Target, thioredoxin from the Terrabacteria group: MKHITNKAELDQLLSTNKKVVVDFYANWCGPCKILGPIFEEVAQDKKDWTFVKVDVDQANEISSEYEIRSIPTVIFFQDGKMADKRIGFIPKNELKELLK

Starting binder, a nanobody (VHH): EVQLVESGGGVVQPGGSLRLSCAASGFTISSSALYWYRQAAGIERELIASIDPDGSTRYVDSVKGRFTISRDNSENTMYLQMNSLRAEDTGLYYCASYVPSPGGGYGALYLYWGQGTLVTVSS

The site lay mostly on target loops: Trp28 and Cys29, the stretch around Asp57, the segment from Arg69 to Pro72, and the region from Ile87 to Phe89. The starting binder's CDR1 and CDR2 loops faced Trp28 and Asp57, while CDR3 made backbone hydrogen bonds with Arg69, Ile71 and Phe89. Numbering is sequential along each chain and follows no antibody scheme.

All structures and binding outcomes here were predicted, not measured.

## Mutant 1

P53I, R58K, Y106R and Y110E together came out far behind the starting design in the prediction. The binder's Arg106 kept a backbone hydrogen bond with target Phe89 and added a salt bridge to Glu94, but the other mutations all cost contacts. Ile53 hardly reached target Trp28, Lys58 lacked the arginine's salt bridge to target Asp57, and Glu110 gave up the tyrosine's packing against target Ser70 and Ile87. The new charge pair apparently could not offset these losses.

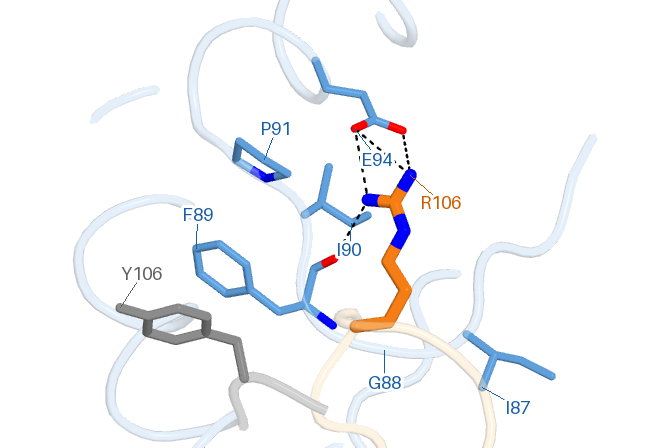
Y106R near target Phe89 and Glu94, with the old binder laid onto the new pose, the old side chain gray, the new one orange and target residues blue. Dashes in these pictures mark polar contacts in a single prediction; the discussion ignores those that don't recur across predictions.

## Mutant 2

With A33V, Y35V, Y98V and G107W, computed binding went down sharply. No reliable pose emerged, so only the old contacts offered clues. The binder's Tyr35 had hydrogen-bonded to target Asp57, and its Tyr98 had lain against target Trp28, Ser70 and Ile71. Valine has neither a hydroxyl nor a broad ring, which may account for part of the loss.

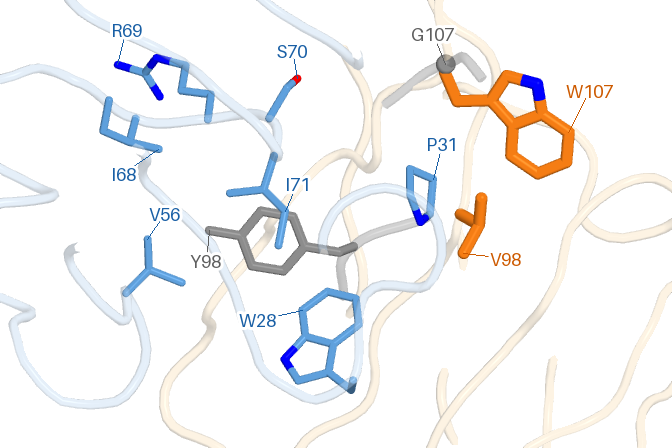
G107W and Y98V, shown with target Trp28, Pro31, Ser70 and Ile71.

## Mutant 3

The combination of S32W, A33L, D52M and R58Y ranked much lower than the start and could not be placed with confidence. D52M removed a negative charge near target Asp57, plausibly a relief, but R58Y removed that aspartate's salt-bridge partner. Leucine in place of the binder's small Ala33 may also have crowded target Trp28.

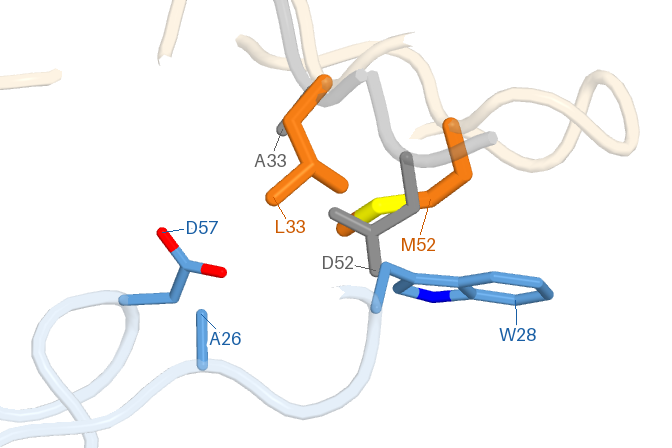
A33L and D52M beside target Ala26, Trp28 and Asp57.

## Mutant 4

A33V with L111F was computed to be strongly unfavorable, and the pose was uncertain. The binder's Ala33 had rested on target Trp28, while its Leu111 had packed against target Arg69 and hydrogen-bonded to that backbone. Both mutations added bulk, suggesting that at least one of these positions had little room to spare.

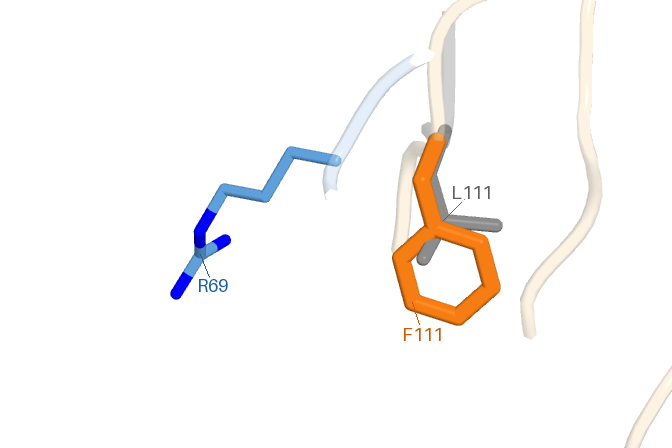
L111F next to target Arg69.

## Mutant 5

The modelled interface deteriorated greatly with S32W, A33F, Y98V and L111F. These mutations added aromatic bulk to CDR1 while removing the binder's Tyr98 ring from target Trp28. A poorer fit around that tryptophan was a reasonable guess, but there was no dependable structure to check it against.

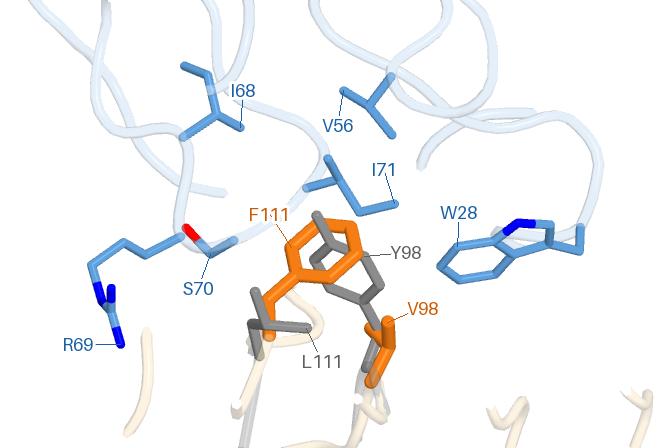
L111F and Y98V with target Trp28, Arg69 and Ile71.

## Mutant 6

A33K and G107R ranked lower than the start. The binder's Lys33 still touched target Trp28 and formed a salt bridge with Asp57, and its Arg107 packed against target Phe89 while keeping the backbone bond. However, binder Pro53 left Trp28, and binder Arg58 stopped packing against Asp57. The long lysine may have gained its contacts at its neighbors' expense.

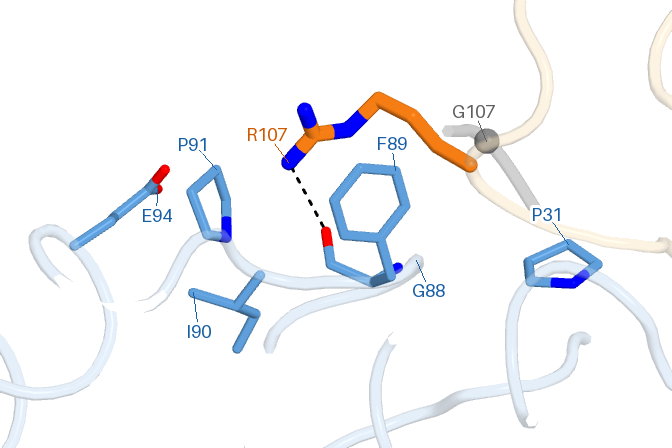
G107R near target Pro31, Phe89 and Glu94.

## Mutant 7

R58S, Y98F, Y106F and L109Q sent computed binding far down, leaving no trustworthy pose. The phenylalanines each removed only a hydroxyl. Serine, though, could not replace the salt bridge to target Asp57, and glutamine put a polar amide where the binder's Leu109 had covered target Trp28 and Cys29. Either could have contributed.

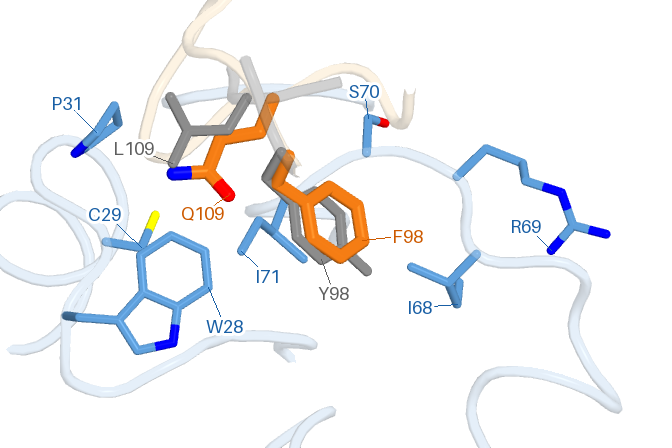
Y98F and L109Q laid onto the earlier pose, with target Trp28, Cys29 and Ile71.

## Mutant 8

The pair A108G and Y110R finished far behind in the prediction, so the starting design remained the running best. The binder's Ala108 had only grazed the target, whereas its Tyr110 had packed against target Ser70 and Ile87. Losing that ring while making the loop more flexible may explain why no pose was well defined.

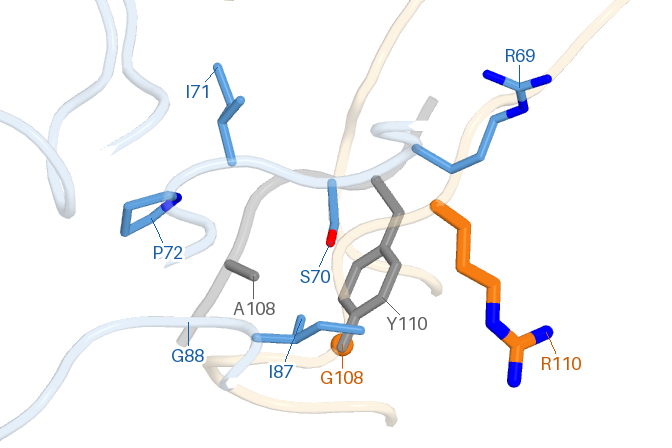
Y110R and A108G laid onto the earlier pose, with target Ser70, Pro72 and Ile87.

## Mutant 9

With Y98R, A108G, L109Y and Y110R, the modelled interface improved, and this mutant became the running best. The binder's Tyr109 kept the leucine's contacts with target Trp28 and Cys29 and its backbone bond to Ile71, and now packed against Ile71 too. Binder Arg98 stayed on Trp28 and Ile71 and exchanged target Ser70 for Val56. Arginine's long stem and flat guanidinium group can suit such an aromatic and aliphatic surface.

Elsewhere, binder Tyr35 took over from Arg58 in packing against target Asp57, Gly107 lost its bond to target Phe89, and Gly108 and Arg110 made only light contact. Because A108G and Y110R had fared badly by themselves, the recovery belonged to Y98R and L109Y, though their separate shares were unknown.

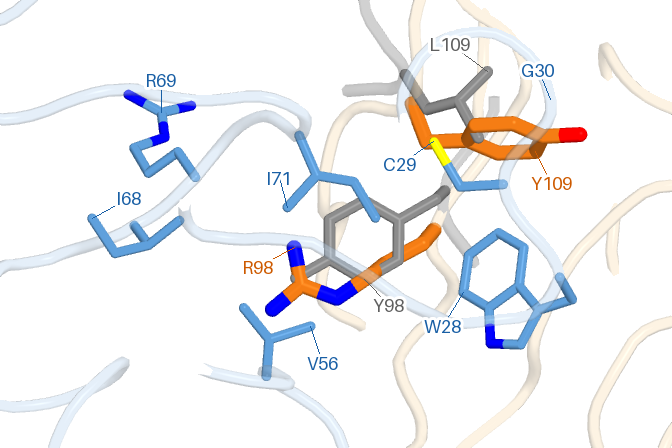
L109Y and Y98R among target Trp28, Cys29, Val56 and Ile71.

## Mutant 10

R58K, G107V, G108M and R110N ranked far below the new running best. The pose shifted, with binder Val107 now against target Trp28 and bonded to the Ile71 backbone. Target Asp57 lost both its salt bridge and its hydrogen bond with binder Tyr35, and framework Leu47 left target Asn60. The rearranged CDR3 contacts seemingly did not compensate.

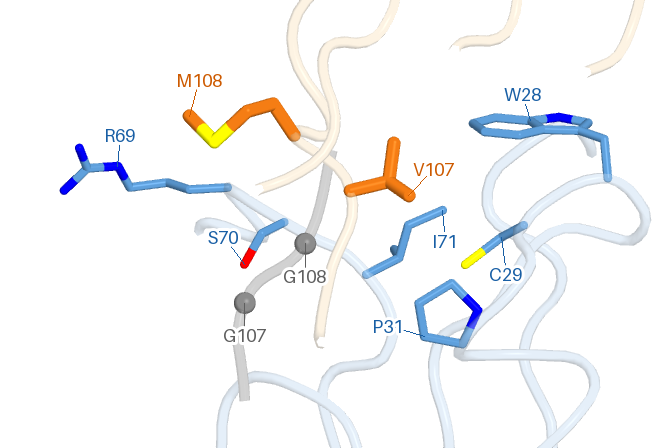
G107V and G108M with target Trp28, Ser70 and Ile71, the old binder laid onto the new pose.

## Mutant 11

Computed binding fell steeply with R98Y, P100S, Y109L and R110Y. Although three of these restored starting residues, the binder adopted a different pose. Its Tyr98 took over the backbone bond to target Ile71 from position 109, and Ser100 bonded to the backbone of target Arg69. Binder Pro100 had made no steady contact but may have helped hold the loop's shape.

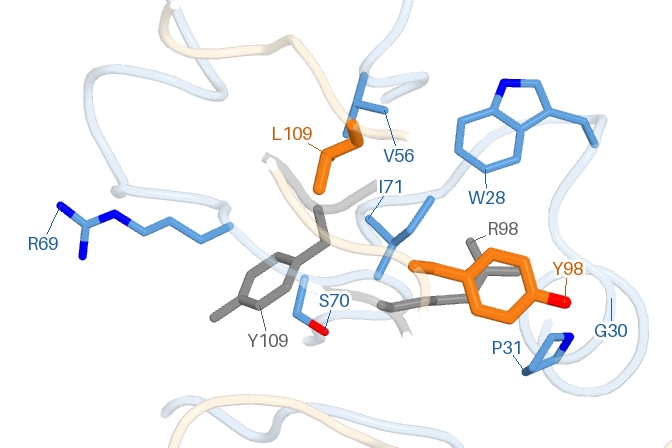
R98Y and Y109L with target Trp28, Val56 and Ile71, the old binder laid onto the new pose.

## Mutant 12

A33I, D52F, Y109W and R110Y were computed to be highly unfavorable. The binder's Ala33, Asp52 and Tyr109 had all touched target Trp28, and each was replaced by something larger. Overcrowding was a plausible cause, although the pose was too uncertain to show it.

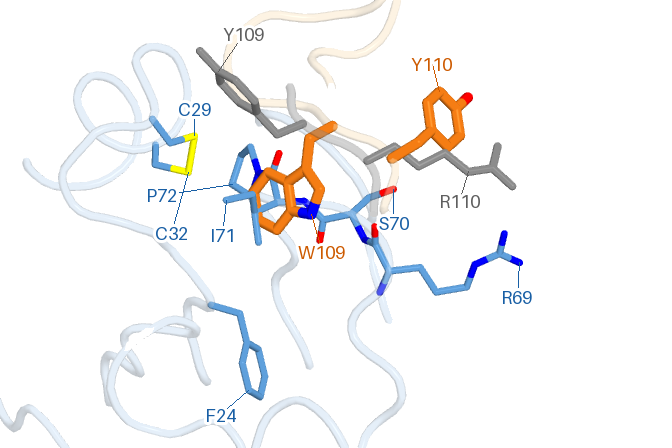
Y109W and R110Y laid onto the earlier pose, with target Cys29, Ser70 and Ile71.

## Mutant 13

D54G, G103S, G104L and Y106G came out ahead in the prediction, and all four were carried forward. Removing the binder's Tyr106 sacrificed packing against target Phe89, but neighboring Gly105 gained a backbone hydrogen bond to that residue. Binder Leu104 brushed target Ser70, Ile71 and Ile87, and framework Tyr37 came against target Asn60. Binder positions 54 and 103 stayed out of steady contact. Moving a glycine along CDR3 may have let its backbone settle better, but no single mutation could be credited.

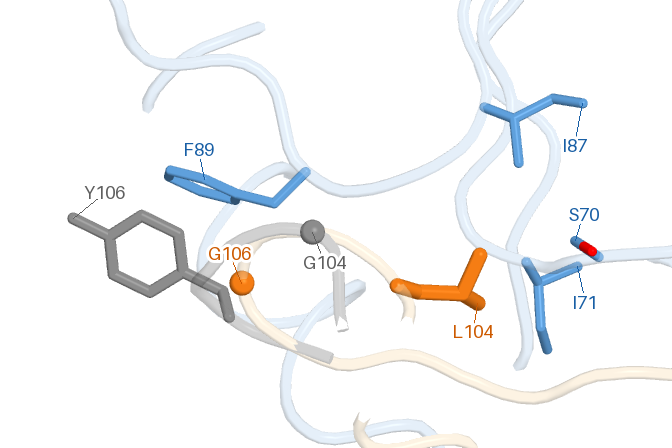
Y106G and G104L near target Ser70, Ile71, Ile87 and Phe89.

## Mutant 14

Under P53E, G106L, G107W and Y109M, the modelled interface deteriorated severely, and no credible pose remained. The binder lost its Pro53 and Tyr109 rings, both of which had lain against target Trp28. It also lost two glycines near target Pro31 and Phe89, where large side chains may have obstructed the loop's path.

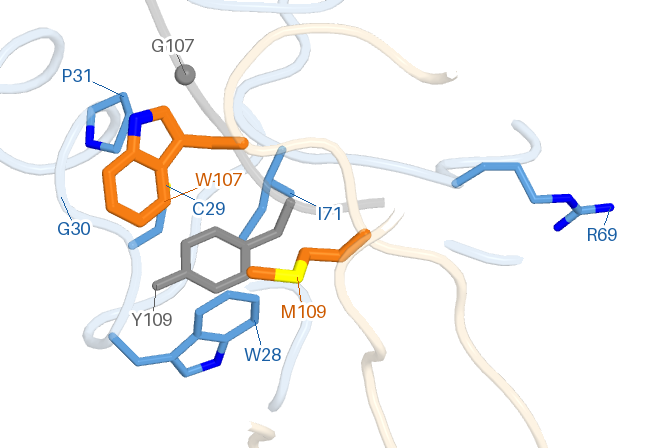
Y109M and G107W with target Trp28, Cys29, Pro31 and Ile71.

## Mutant 15

D52L, L104V, G105F and Y109F ranked much lower than the running best. The binder's Gly105 had supplied the backbone bond to target Phe89, perhaps in a conformation that phenylalanine adopts poorly. Binder Asp52 and Tyr109, both on target Trp28, also lost their polar groups. With several mutations and no settled pose, this did not establish that the tyrosine hydroxyl was needed.

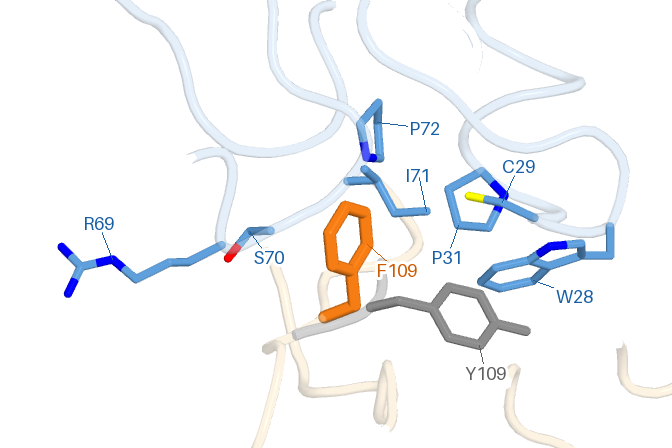
Y109F laid onto the earlier pose, with target Trp28, Cys29 and Ile71.

## Mutant 16

I29V, G106F, Y109P and R110E brought computed binding down. The contacts did not readily explain why. Binder Pro109 retained the tyrosine's packing partners and the backbone bond to target Ile71, and Glu110 packed against target Ser70. Binder Phe106 covered target Phe89 and Pro91, taking over the Phe89 backbone bond from Gly105. Target Arg69 even gained hydrogen bonds, so additional contacts were no guarantee of a higher rank.

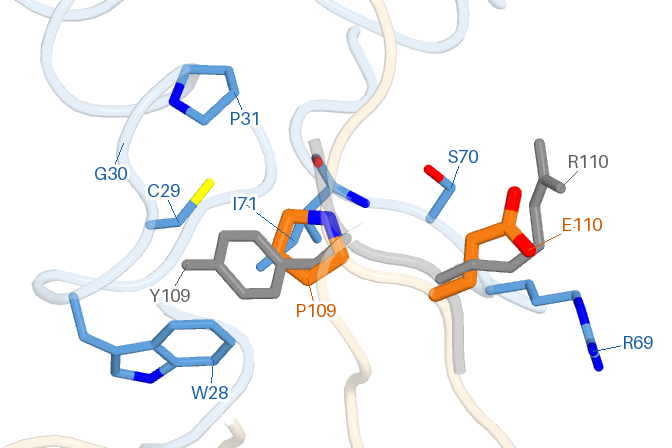
Y109P and R110E beside target Trp28, Cys29, Ser70 and Ile71.

## Mutant 17

Y35H with P53M came out far behind in the prediction. Locally little changed, since binder His35 still hydrogen-bonded to target Asp57 and Met53 still touched target Trp28. The pose shifted, however, breaking the contacts of binder Leu47, Asp52 and Gly105 with target Asn60, Trp28 and Phe89, respectively. Binder Glu44 also approached the like-charged target Glu61. The shorter histidine or the loss of proline's rigidity may have prompted the move.

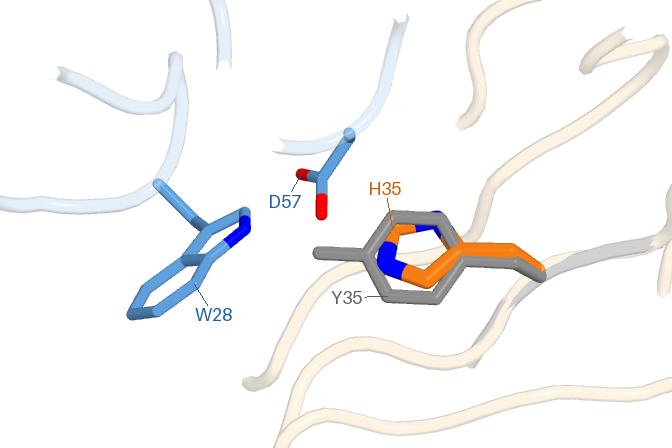
Y35H with target Trp28 and Asp57, the old binder laid onto the new pose.

## Mutant 18

The reversions R98Y, L104G, Y109L and R110Y were computed to be very unfavorable. CDR3 recovered much of its original arrangement, including Tyr110 against target Ser70 and Ile87, and gained backbone bonds to target Phe89. Yet binder Tyr35, Tyr37 and Asp52 lost their packing against target Asp57, Asn60 and Trp28, respectively. This suggested that the running best's CDR3 helped seat the rest of the nanobody.

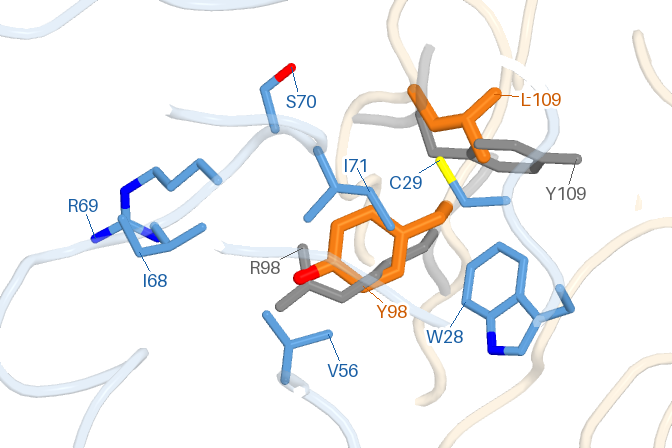
Y109L and R98Y among target Trp28, Val56, Ser70 and Ile71.

## Mutant 19

S32A and S101D ranked higher than the running best and were kept. Neither binder position made steady contact with the target before or after, so direct contacts did not explain the gain. An effect on loop conformation or overall charge was possible.

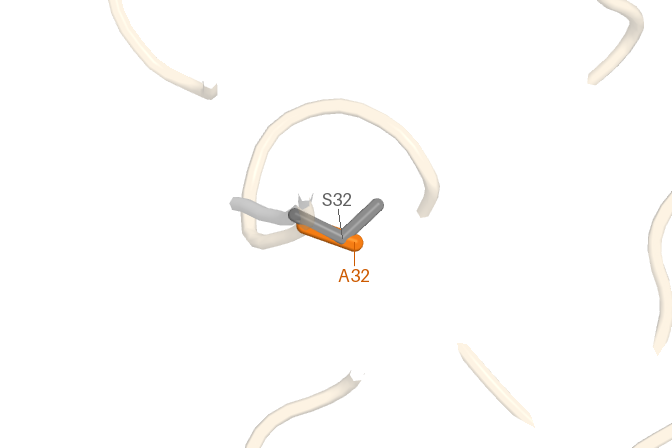
S32A, with no target residue close enough to be drawn.

## The resulting design

Mutant 19 was the overall best and came out far ahead of the start in the prediction, with a confidently modelled interface. It carried S32A, D54G, Y98R, S101D, G103S, G104L, Y106G, A108G, L109Y and Y110R.

Final binder: EVQLVESGGGVVQPGGSLRLSCAASGFTISSAALYWYRQAAGIERELIASIDPGGSTRYVDSVKGRFTISRDNSENTMYLQMNSLRAEDTGLYYCASRVPDPSLGGGGYRLYWGQGTLVTVSS

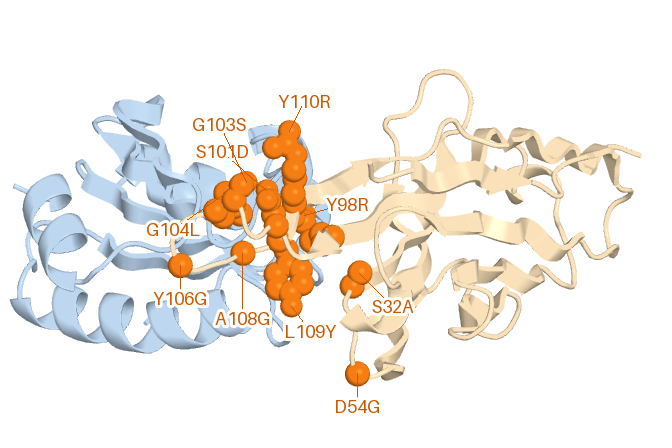
The whole final complex, with the target pale blue, the binder pale orange and side chains that differ from the start as orange spheres.

The predictions favored a binder that enclosed target Trp28, using compact Ala33, Asp52 and Pro53 together with the larger Arg98 and Tyr109. The long arginine also reached target Val56, Ile71 and the Ile68 backbone, while the aromatic tyrosine covered target Cys29 and Ile71. Backbone hydrogen bonds held CDR3 in place, from binder Gly105, Tyr109 and Leu111 to target Phe89, Ile71 and Arg69, respectively. At the other side, binder Tyr35 offered a hydrogen bond to target Asp57, and nonpolar Leu47 rested on target Asn60. Binder Arg58 ended against target Gln58, so its original salt bridge appeared dispensable, although every mutant that replaced it fell behind.

The predictions disfavored combinations that enlarged binder positions 33, 52 or 111, replaced Tyr35 or Pro53, or put bulk on the glycines at 105 to 108. Once Arg98 and Tyr109 were present, no mutant that changed either came out ahead. Since no mutation was tested alone, these remained inferences from groups. Overall, the predictions favored a close fit around target Trp28 and a glycine-rich CDR3 able to pair with the target's backbone, over extra salt bridges or rings that came at the cost of existing contacts.